The surface this minibinder covered was a patch of strands and loops on a bacterial protein annotated as a carbonic anhydrase or acetyltransferase of the isoleucine patch superfamily. It offered a tryptophan, prolines and valines amid charged side chains, most of them positive. Every structure and binding outcome described here was computed, and none was measured.

The target sequence: MIYQFLDSKPFYGPSNFIAPSADIIGDVHLGEESSVWFNCTIRGDVNFIRIGKRSNVQDNTCIHVMNQTGPTIIGDQVTIGHQAMLHGCTVRDRVLIGMSVTVLDKAVIESDCIIGAGSLVTPGKVMPSGWLCMGRPAKPVRKLTDEERTSVIEYSDNYVKYSRTYLRLDTYDTNPFYKKQTE

The 92-residue starting binder: GIKVNLDFSDPLIREYAEGIAEFADQGDYRNLAALAYHLIDEFSEDPDRRIKKLRELAKESPILGNDDSDFDKYSQEEFKKEAEKVIEILKQ

Predicted starting complex, target first:
């Protein structure tokens, strides 16, 4: 559901796939080729939400804000895994937020990070650029490999491709995303 | 580029120290300070004398010893000043 809150209506365009079961409320901007998947709640009511280009918010994710000083800002080529919780935080470019991750008020995830599944980024913490961070509370545990940095980009590219298929901008005769078992 | 003394028994501490030196080479003092905070916080019980010196520095540094929520209020020059202190200790 696209929901206007007072004078604020979500801003998006024809390149944005928004699943029918997603709720997007208020002052929310989606950048080009970004997508919002099933049963997400993105609620920009008491502050704003910005989502950059080629980013994806995967199923059952909740994004909210802190009033006054706590918007949620998400950069370009960010993958936010299933069932994440982001509240009043900043996620910079080329970040993978693993499934079931929680990122709390005023936390900053610098560019080129992977936050491991199930992690808790506590309020105000800054995860430094180029690191794999994980745990409850999350800590930098090692530098990313080149392969991991490349795969963050590939996750973004893949979700743009999936979103274009849902939008019927790209079409296929048979499903190209996996090989069917033929027996 | 900036060289630090990597003679640490814990390999993760060595990786943090390398990362700190790399951020210094890039002039990325904000990320340097973030990584230094985590080094100090995670390894506070390590017996290395330089880790002990970093803990003492953090007691008097709002950037290195405190709530990361305030990072946005500091200037690049303030981050650089703290970074120089961290690097000086890590060179020892």
């Amino acid at each position: 559901m696209i929901y206007q809150f007072l004078d604020s209506k979500p801003f998006y365009g024809p390149s944005n796939f928004i699943a029918p079961s997603a709720d997007i409320i208020g002052d929310v901007h989606l950048g080009e080729e970004s997508s919002v998947w099933f049963n997400c709640t993105i609620r920009g009511d008491v502050n704003f939400i910005r989502i950059g280009k080629r980013s994806n918010v995967q199923d059952n994710t909740c994004i909210h804000v802190m009033n006054q000083t706590g918007p949620t800002i998400i950069g370009d080529q960010v993958t936010i895994g299933h069932q994440a919780m982001l509240h009043g935080c900043t996620v910079r470019d080329r970040v993978l937020i693993g499934m079931s991750v929680t990122v709390l008020d005023k936390a900053v995830i610098e560019s080129d990070c992977i936050i491991g599944a199930g992690s808790l980024v506590t309020p105000g913490k800054v995860m430094p650029s180029g690191w794999l961070c994980m745990g409850r509370p999350a800590k930098p545990v090692r530098k990313l490999t080149d392969e991991e940095r490349t795969s963050v980009i590939e996750y973004s590219d893949n979700y743009v491709k999936y979103s274009r298929t849902y939008l019927r901008l790209d079409t296929y005769d048979t499903n190209p995303f996996y090989k069917k078992q033929t027996e | 580029g900036i060289k630090v003394n990597l003679d640490f028994s814990d390999p993760l501490i060595r990786e943090y120290a390398e990362g700190i030196a790399e951020f210094a080479d890039q002039g990325d003092y904000r990320n340097l300070a973030a990584l230094a905070y985590h080094l100090i916080d995670e390894f506070s019980e390590d017996p290395d004398r330089r880790i002990k010196k970093l803990r003492e520095l953090a007691k008097e540094s709002p950037i290195l010893g405190n709530d990361d929520s305030d990072f946005d209020k500091y200037s690049q020059e303030e981050f650089k000043k703290e970074a120089e202190k961290v690097i000086e200790i890590l060179k020892q």

Each mutant was built on the parent sequence, meaning the best design up to that point, and compared with it. Mutations were carried forward only when the mutant became the new parent.

The first mutation, A33L, greatly weakened predicted affinity. Binder Ala33, in helix 2, had no stable contact with the target, and with leucine there the binder could not be placed reliably. The contacts did not explain why, though the larger side chain may have crowded the binder's own fold.

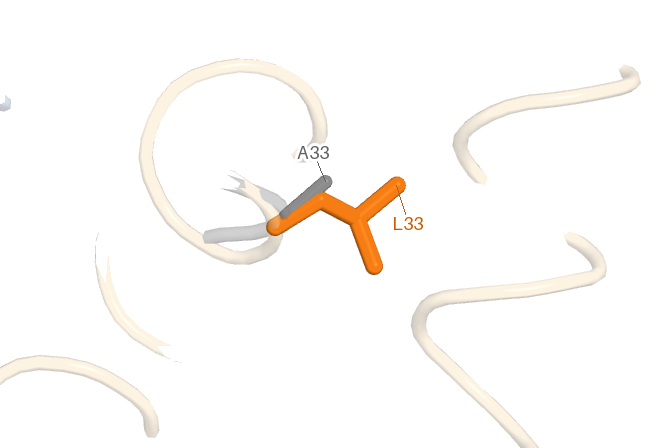
A33L laid onto the parent's pose, with the old side chain gray and the new one orange; target residues, blue in these close-ups, are too distant to appear. Only one of the repeated predictions is pictured each time, with dashes for its possible hydrogen bonds; some don't hold up in repeat predictions, and the text doesn't count them.

The predicted verdict on F71E was much improved binding. Binder Phe71, in a loop, had rested against target Val126, whereas glutamate formed a salt bridge with target Arg92. Binder Ser69 also gained a hydrogen bond to the target's Lys106 backbone and packing against its Val108. Since Arg92 lay near the binder's Arg30, the acid may also have eased repulsion between them. This mutant became the parent sequence.

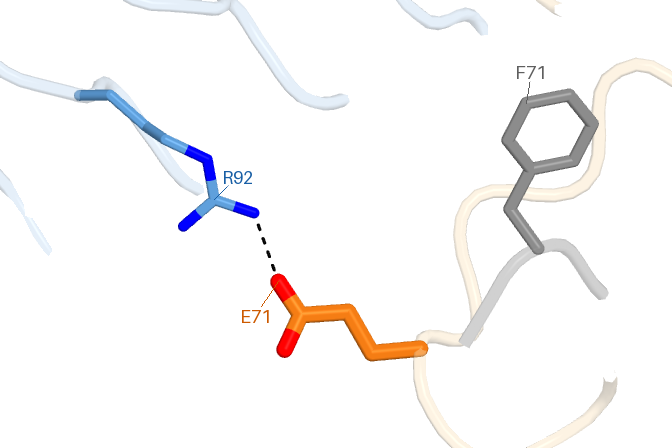
F71E beside target Arg92, with the old binder laid onto the new pose.

Following H38V, modelled binding was sharply reduced. Binder His38, in helix 2, had hydrogen-bonded to the target's Val126 backbone and leaned on its Pro140. Valine's short side chain cannot make that bond, which may be why no dependable pose emerged.

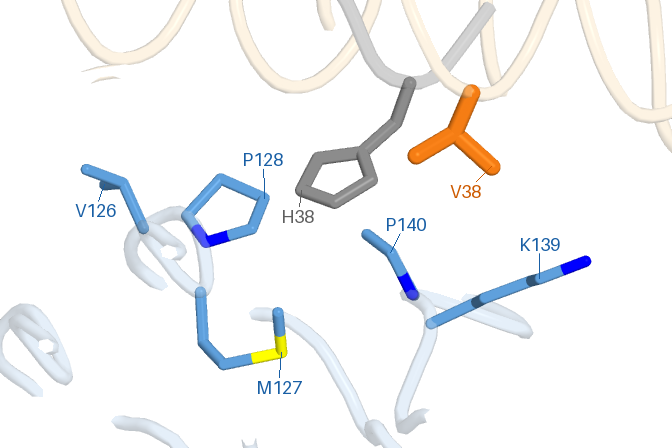
H38V with target Val126, Met127, Pro128, Lys139 and Pro140.

It seemed that F23P left predicted affinity far lower. Binder Phe23, in helix 1, had covered target Pro128 and Ser129, while proline made no lasting contact. The binder's Glu18, Asn31 and Asp67 lost contacts too. Besides removing the ring, proline may have distorted the helix.

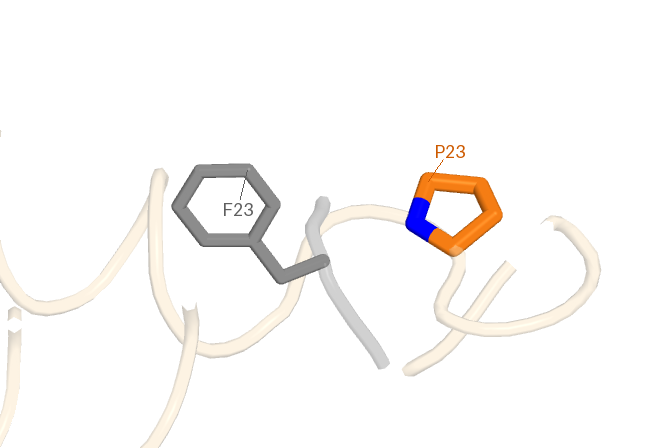
F23P, with the old binder laid onto the new pose and no target residue near enough to draw.

With F23T and D68S together, the modelled grip loosened. Threonine gave up the ring's packing on target Pro128 and Ser129, while binder loop position 68 went from grazing target Gly124 to grazing Val126. Binder Asn31 traded packing on target Glu110 for Pro128 and Ser129. The missing ring was a plausible cause, but neither mutation was tested alone.

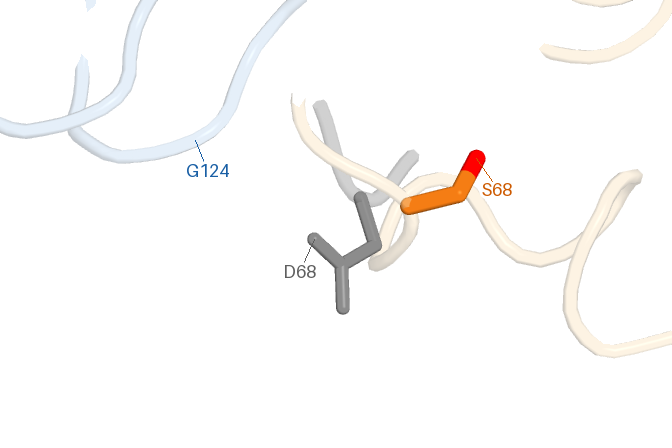
D68S near target Gly124.

For E15Y, binding was expected to fall steeply. Binder Glu15, in helix 1, had lain against target Trp131, Arg142 and Lys143 and hydrogen-bonded to the Lys143 backbone. Tyrosine only brushed target Trp131 and Val141, the pose shifted, and binder Glu18 lost its salt bridge to target Lys143. The bulky ring perhaps fitted this spot poorly.

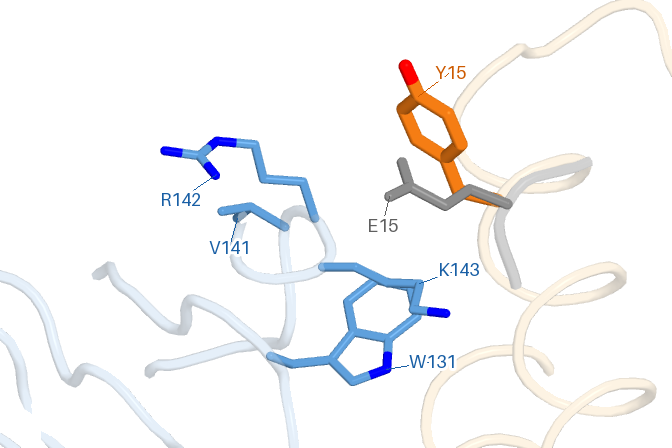
E15Y with target Trp131, Val141, Arg142 and Lys143.

S69Y weakened computed affinity by a wide margin. In the binder's loop, tyrosine kept neither serine's hydrogen bond to the target's Lys106 backbone nor its packing on Val108. The binder moved, losing contacts with target Lys143 and Lys125, which suggested that so large a residue could not sit where serine had.

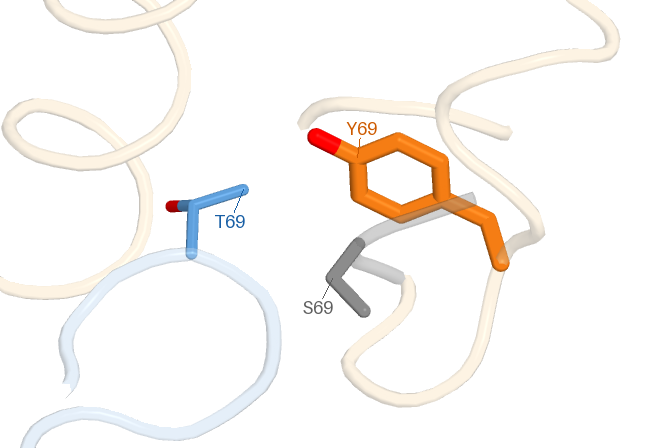
Binder mutation S69Y near the target's own Thr69, with the old binder laid onto the new pose.

The verdict on F23L with S69E was much worse predicted binding. These mutations replaced both the ring over target Pro128 and the serine bonded to target Lys106. No trustworthy pose resulted, and their separate effects could not be told apart.

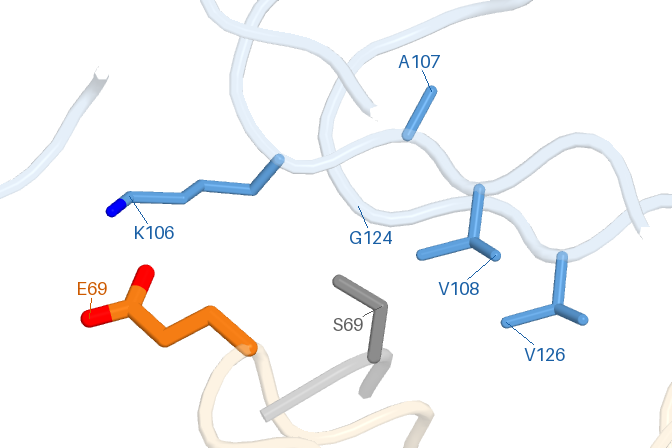
S69E with target Lys106, Ala107, Val108, Gly124 and Val126.

Following D68I, computed binding was enhanced. Binder Asp68 had scarcely reached target Gly124, but isoleucine settled against target Val126, the residue Phe71 once covered. This hydrophobic pairing apparently outweighed the lost packing of binder Asp67 on target Lys125 and binder Ser69 on target Val108. D68I joined F71E in the parent sequence.

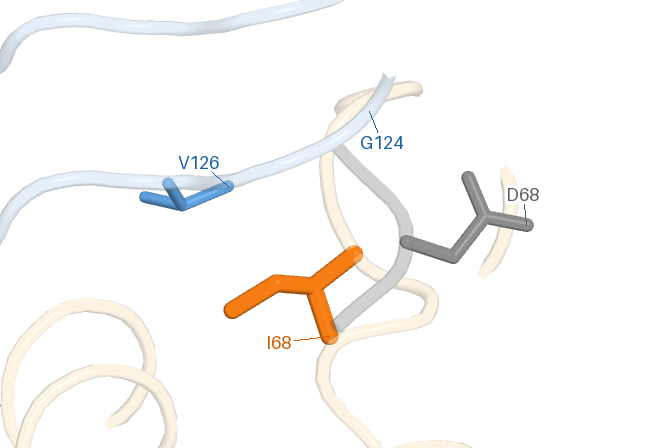
D68I with target Gly124 and Val126.

F23I with I68S appeared to leave predicted affinity far lower. Isoleucine at binder position 23 lost phenylalanine's contact with target Ser129, and serine at 68 only skimmed target Val126. Binder Asn31 also switched its packing from target Glu110 to Pro128. Either mutation could have driven the decline.

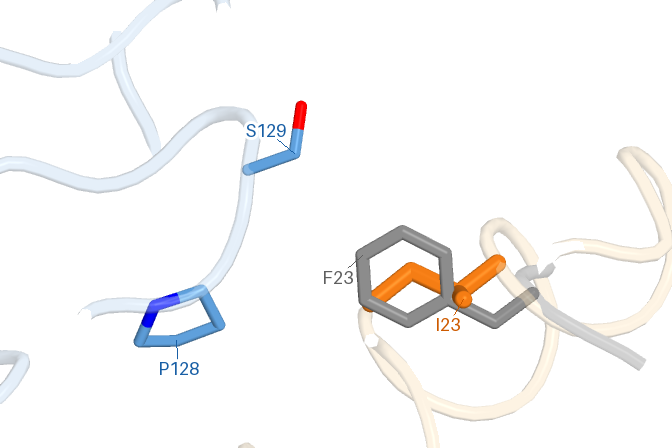
F23I with target Pro128 and Ser129.

The modelled grip of the mutant carrying A34I and E71R loosened. In binder helix 2, isoleucine kept alanine's contact with target Val126 and added Glu110 and Pro128. Arginine, however, gave up the salt bridge to target Arg92, whose charge it shared. Elsewhere, binder Leu12 and Asp67 gained packing while Glu15 and Phe23 lost some. The charge reversal was a likely culprit, though isoleucine's bulk could also have mattered.

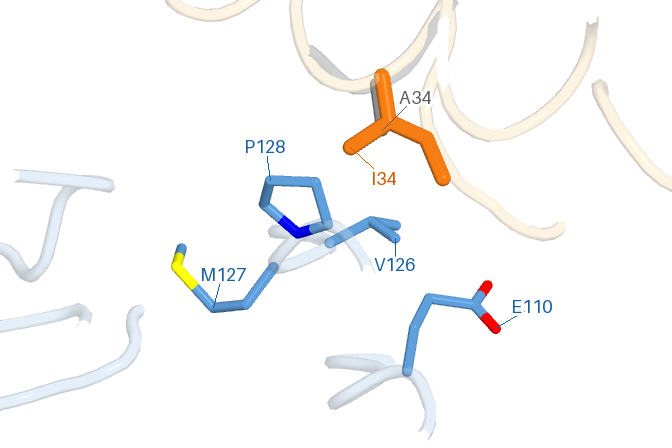
A34I with target Glu110, Val126, Met127 and Pro128.

For E15K with N66G, the model expected binding to rise. Lysine lost glutamate's packing and backbone hydrogen bond, only grazing target Trp131, Val141 and Arg142. In the binder's loop, glycine swapped asparagine's packing on target Lys125 for a faint touch on Gly124. Binder His38 gained packing on target Met127, while binder Ser69 lost its bond to target Lys106. These contacts did not readily explain the gain, and neither mutation could claim it alone. Both entered the parent sequence.

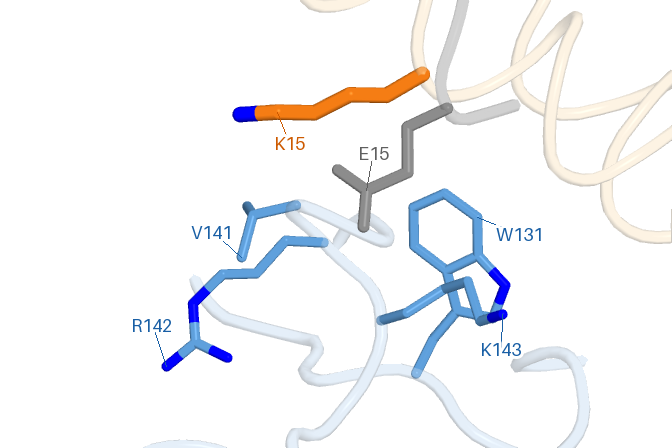
E15K with target Trp131, Val141, Arg142 and Lys143.

Y16V severely weakened predicted affinity. Binder Tyr16, in helix 1, had pressed against target Trp131 and Pro140 and hydrogen-bonded to the Pro140 backbone. Valine hardly reached Trp131, and binder His38 lost its hold on target Met127. Tyrosine's reach and hydroxyl probably both counted.

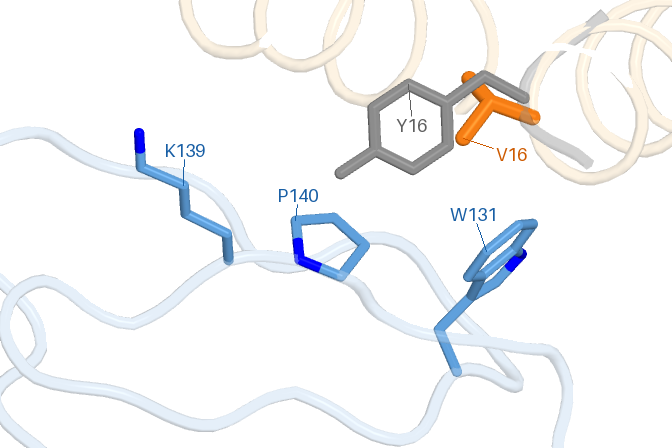
Y16V with target Trp131, Lys139 and Pro140.

For G19M, the computed verdict was much poorer binding. Binder Gly19, in helix 1, had just touched target Trp131, and methionine yielded no reliable pose. The absence of a side chain may have been what let the helix lie close to the tryptophan.

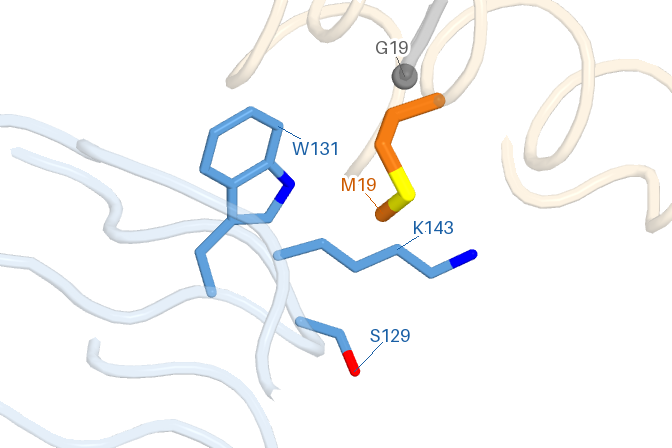
G19M with target Ser129, Trp131 and Lys143.

Following L12E and E42D, predicted binding was reduced. Binder Leu12, in helix 1, had nestled against target Val141, which glutamate only brushed. In helix 2, aspartate preserved Glu42's packing and salt bridge with target Lys139. That pointed toward the lost hydrophobic contact, although the pair was never separated.

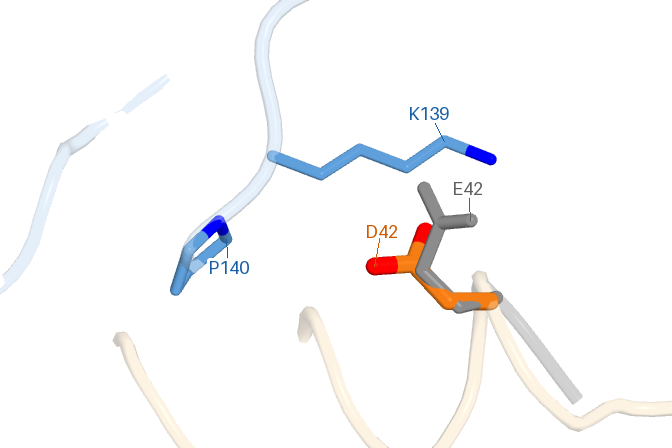
E42D with target Lys139 and Pro140.

It seemed that F23Y with S69G left modelled affinity lower. Tyrosine retained the packing on target Pro128 and added hydrogen bonds to the target's Ser129 backbone and Trp131, while glycine shed serine's faint touches on target Lys106 and Gly124. The contacts gave no clear explanation, but burying a hydroxyl or making the loop more flexible may have carried a cost.

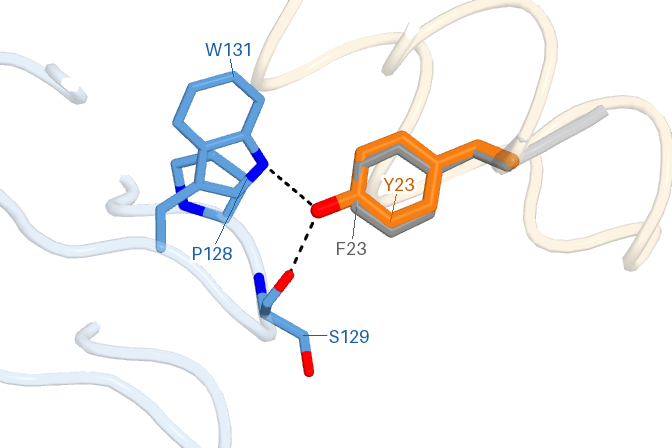
F23Y with target Pro128, Ser129 and Trp131.

The best design overall carried E15K, N66G, D68I and F71E. It had a confidently modelled interface and was predicted to bind far better than the starting binder.

Its sequence: GIKVNLDFSDPLIRKYAEGIAEFADQGDYRNLAALAYHLIDEFSEDPDRRIKKLRELAKESPILGGDISDEDKYSQEEFKKEAEKVIEILKQ

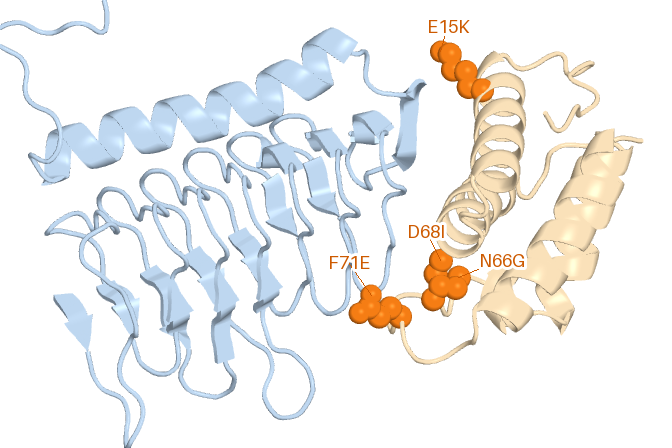
The whole final complex, with the target pale blue, the binder pale orange and the side chains that differ from the start as orange spheres.

Against this target, the predictions favored a binder that covered the hydrophobic patch and hydrogen-bonded to the backbone around it. Binder Tyr16 did both at target Trp131 and Pro140, as did binder His38 around target Val126, Met127 and Pro140. Phenylalanine was preferred at binder position 23, over target Pro128, though most alternatives came with a second mutation. Hydrophobic side chains suited binder position 68, against target Val126, and probably position 12, against target Val141. Binder Leu35 and Asn31 added packing and a backbone hydrogen bond respectively, but were never varied.

Around the rim, the favored design paired opposite charges: binder Glu71 with target Arg92 had the best support, alongside binder Glu22, Glu42 and Arg30 with target Lys143, Lys139 and Glu110 respectively. The predictions argued against trimming the rings at binder positions 16, 23 and 38, adding bulk at 19, 33 or 69, placing tyrosine at 15 and, less certainly, putting a positive charge at 71.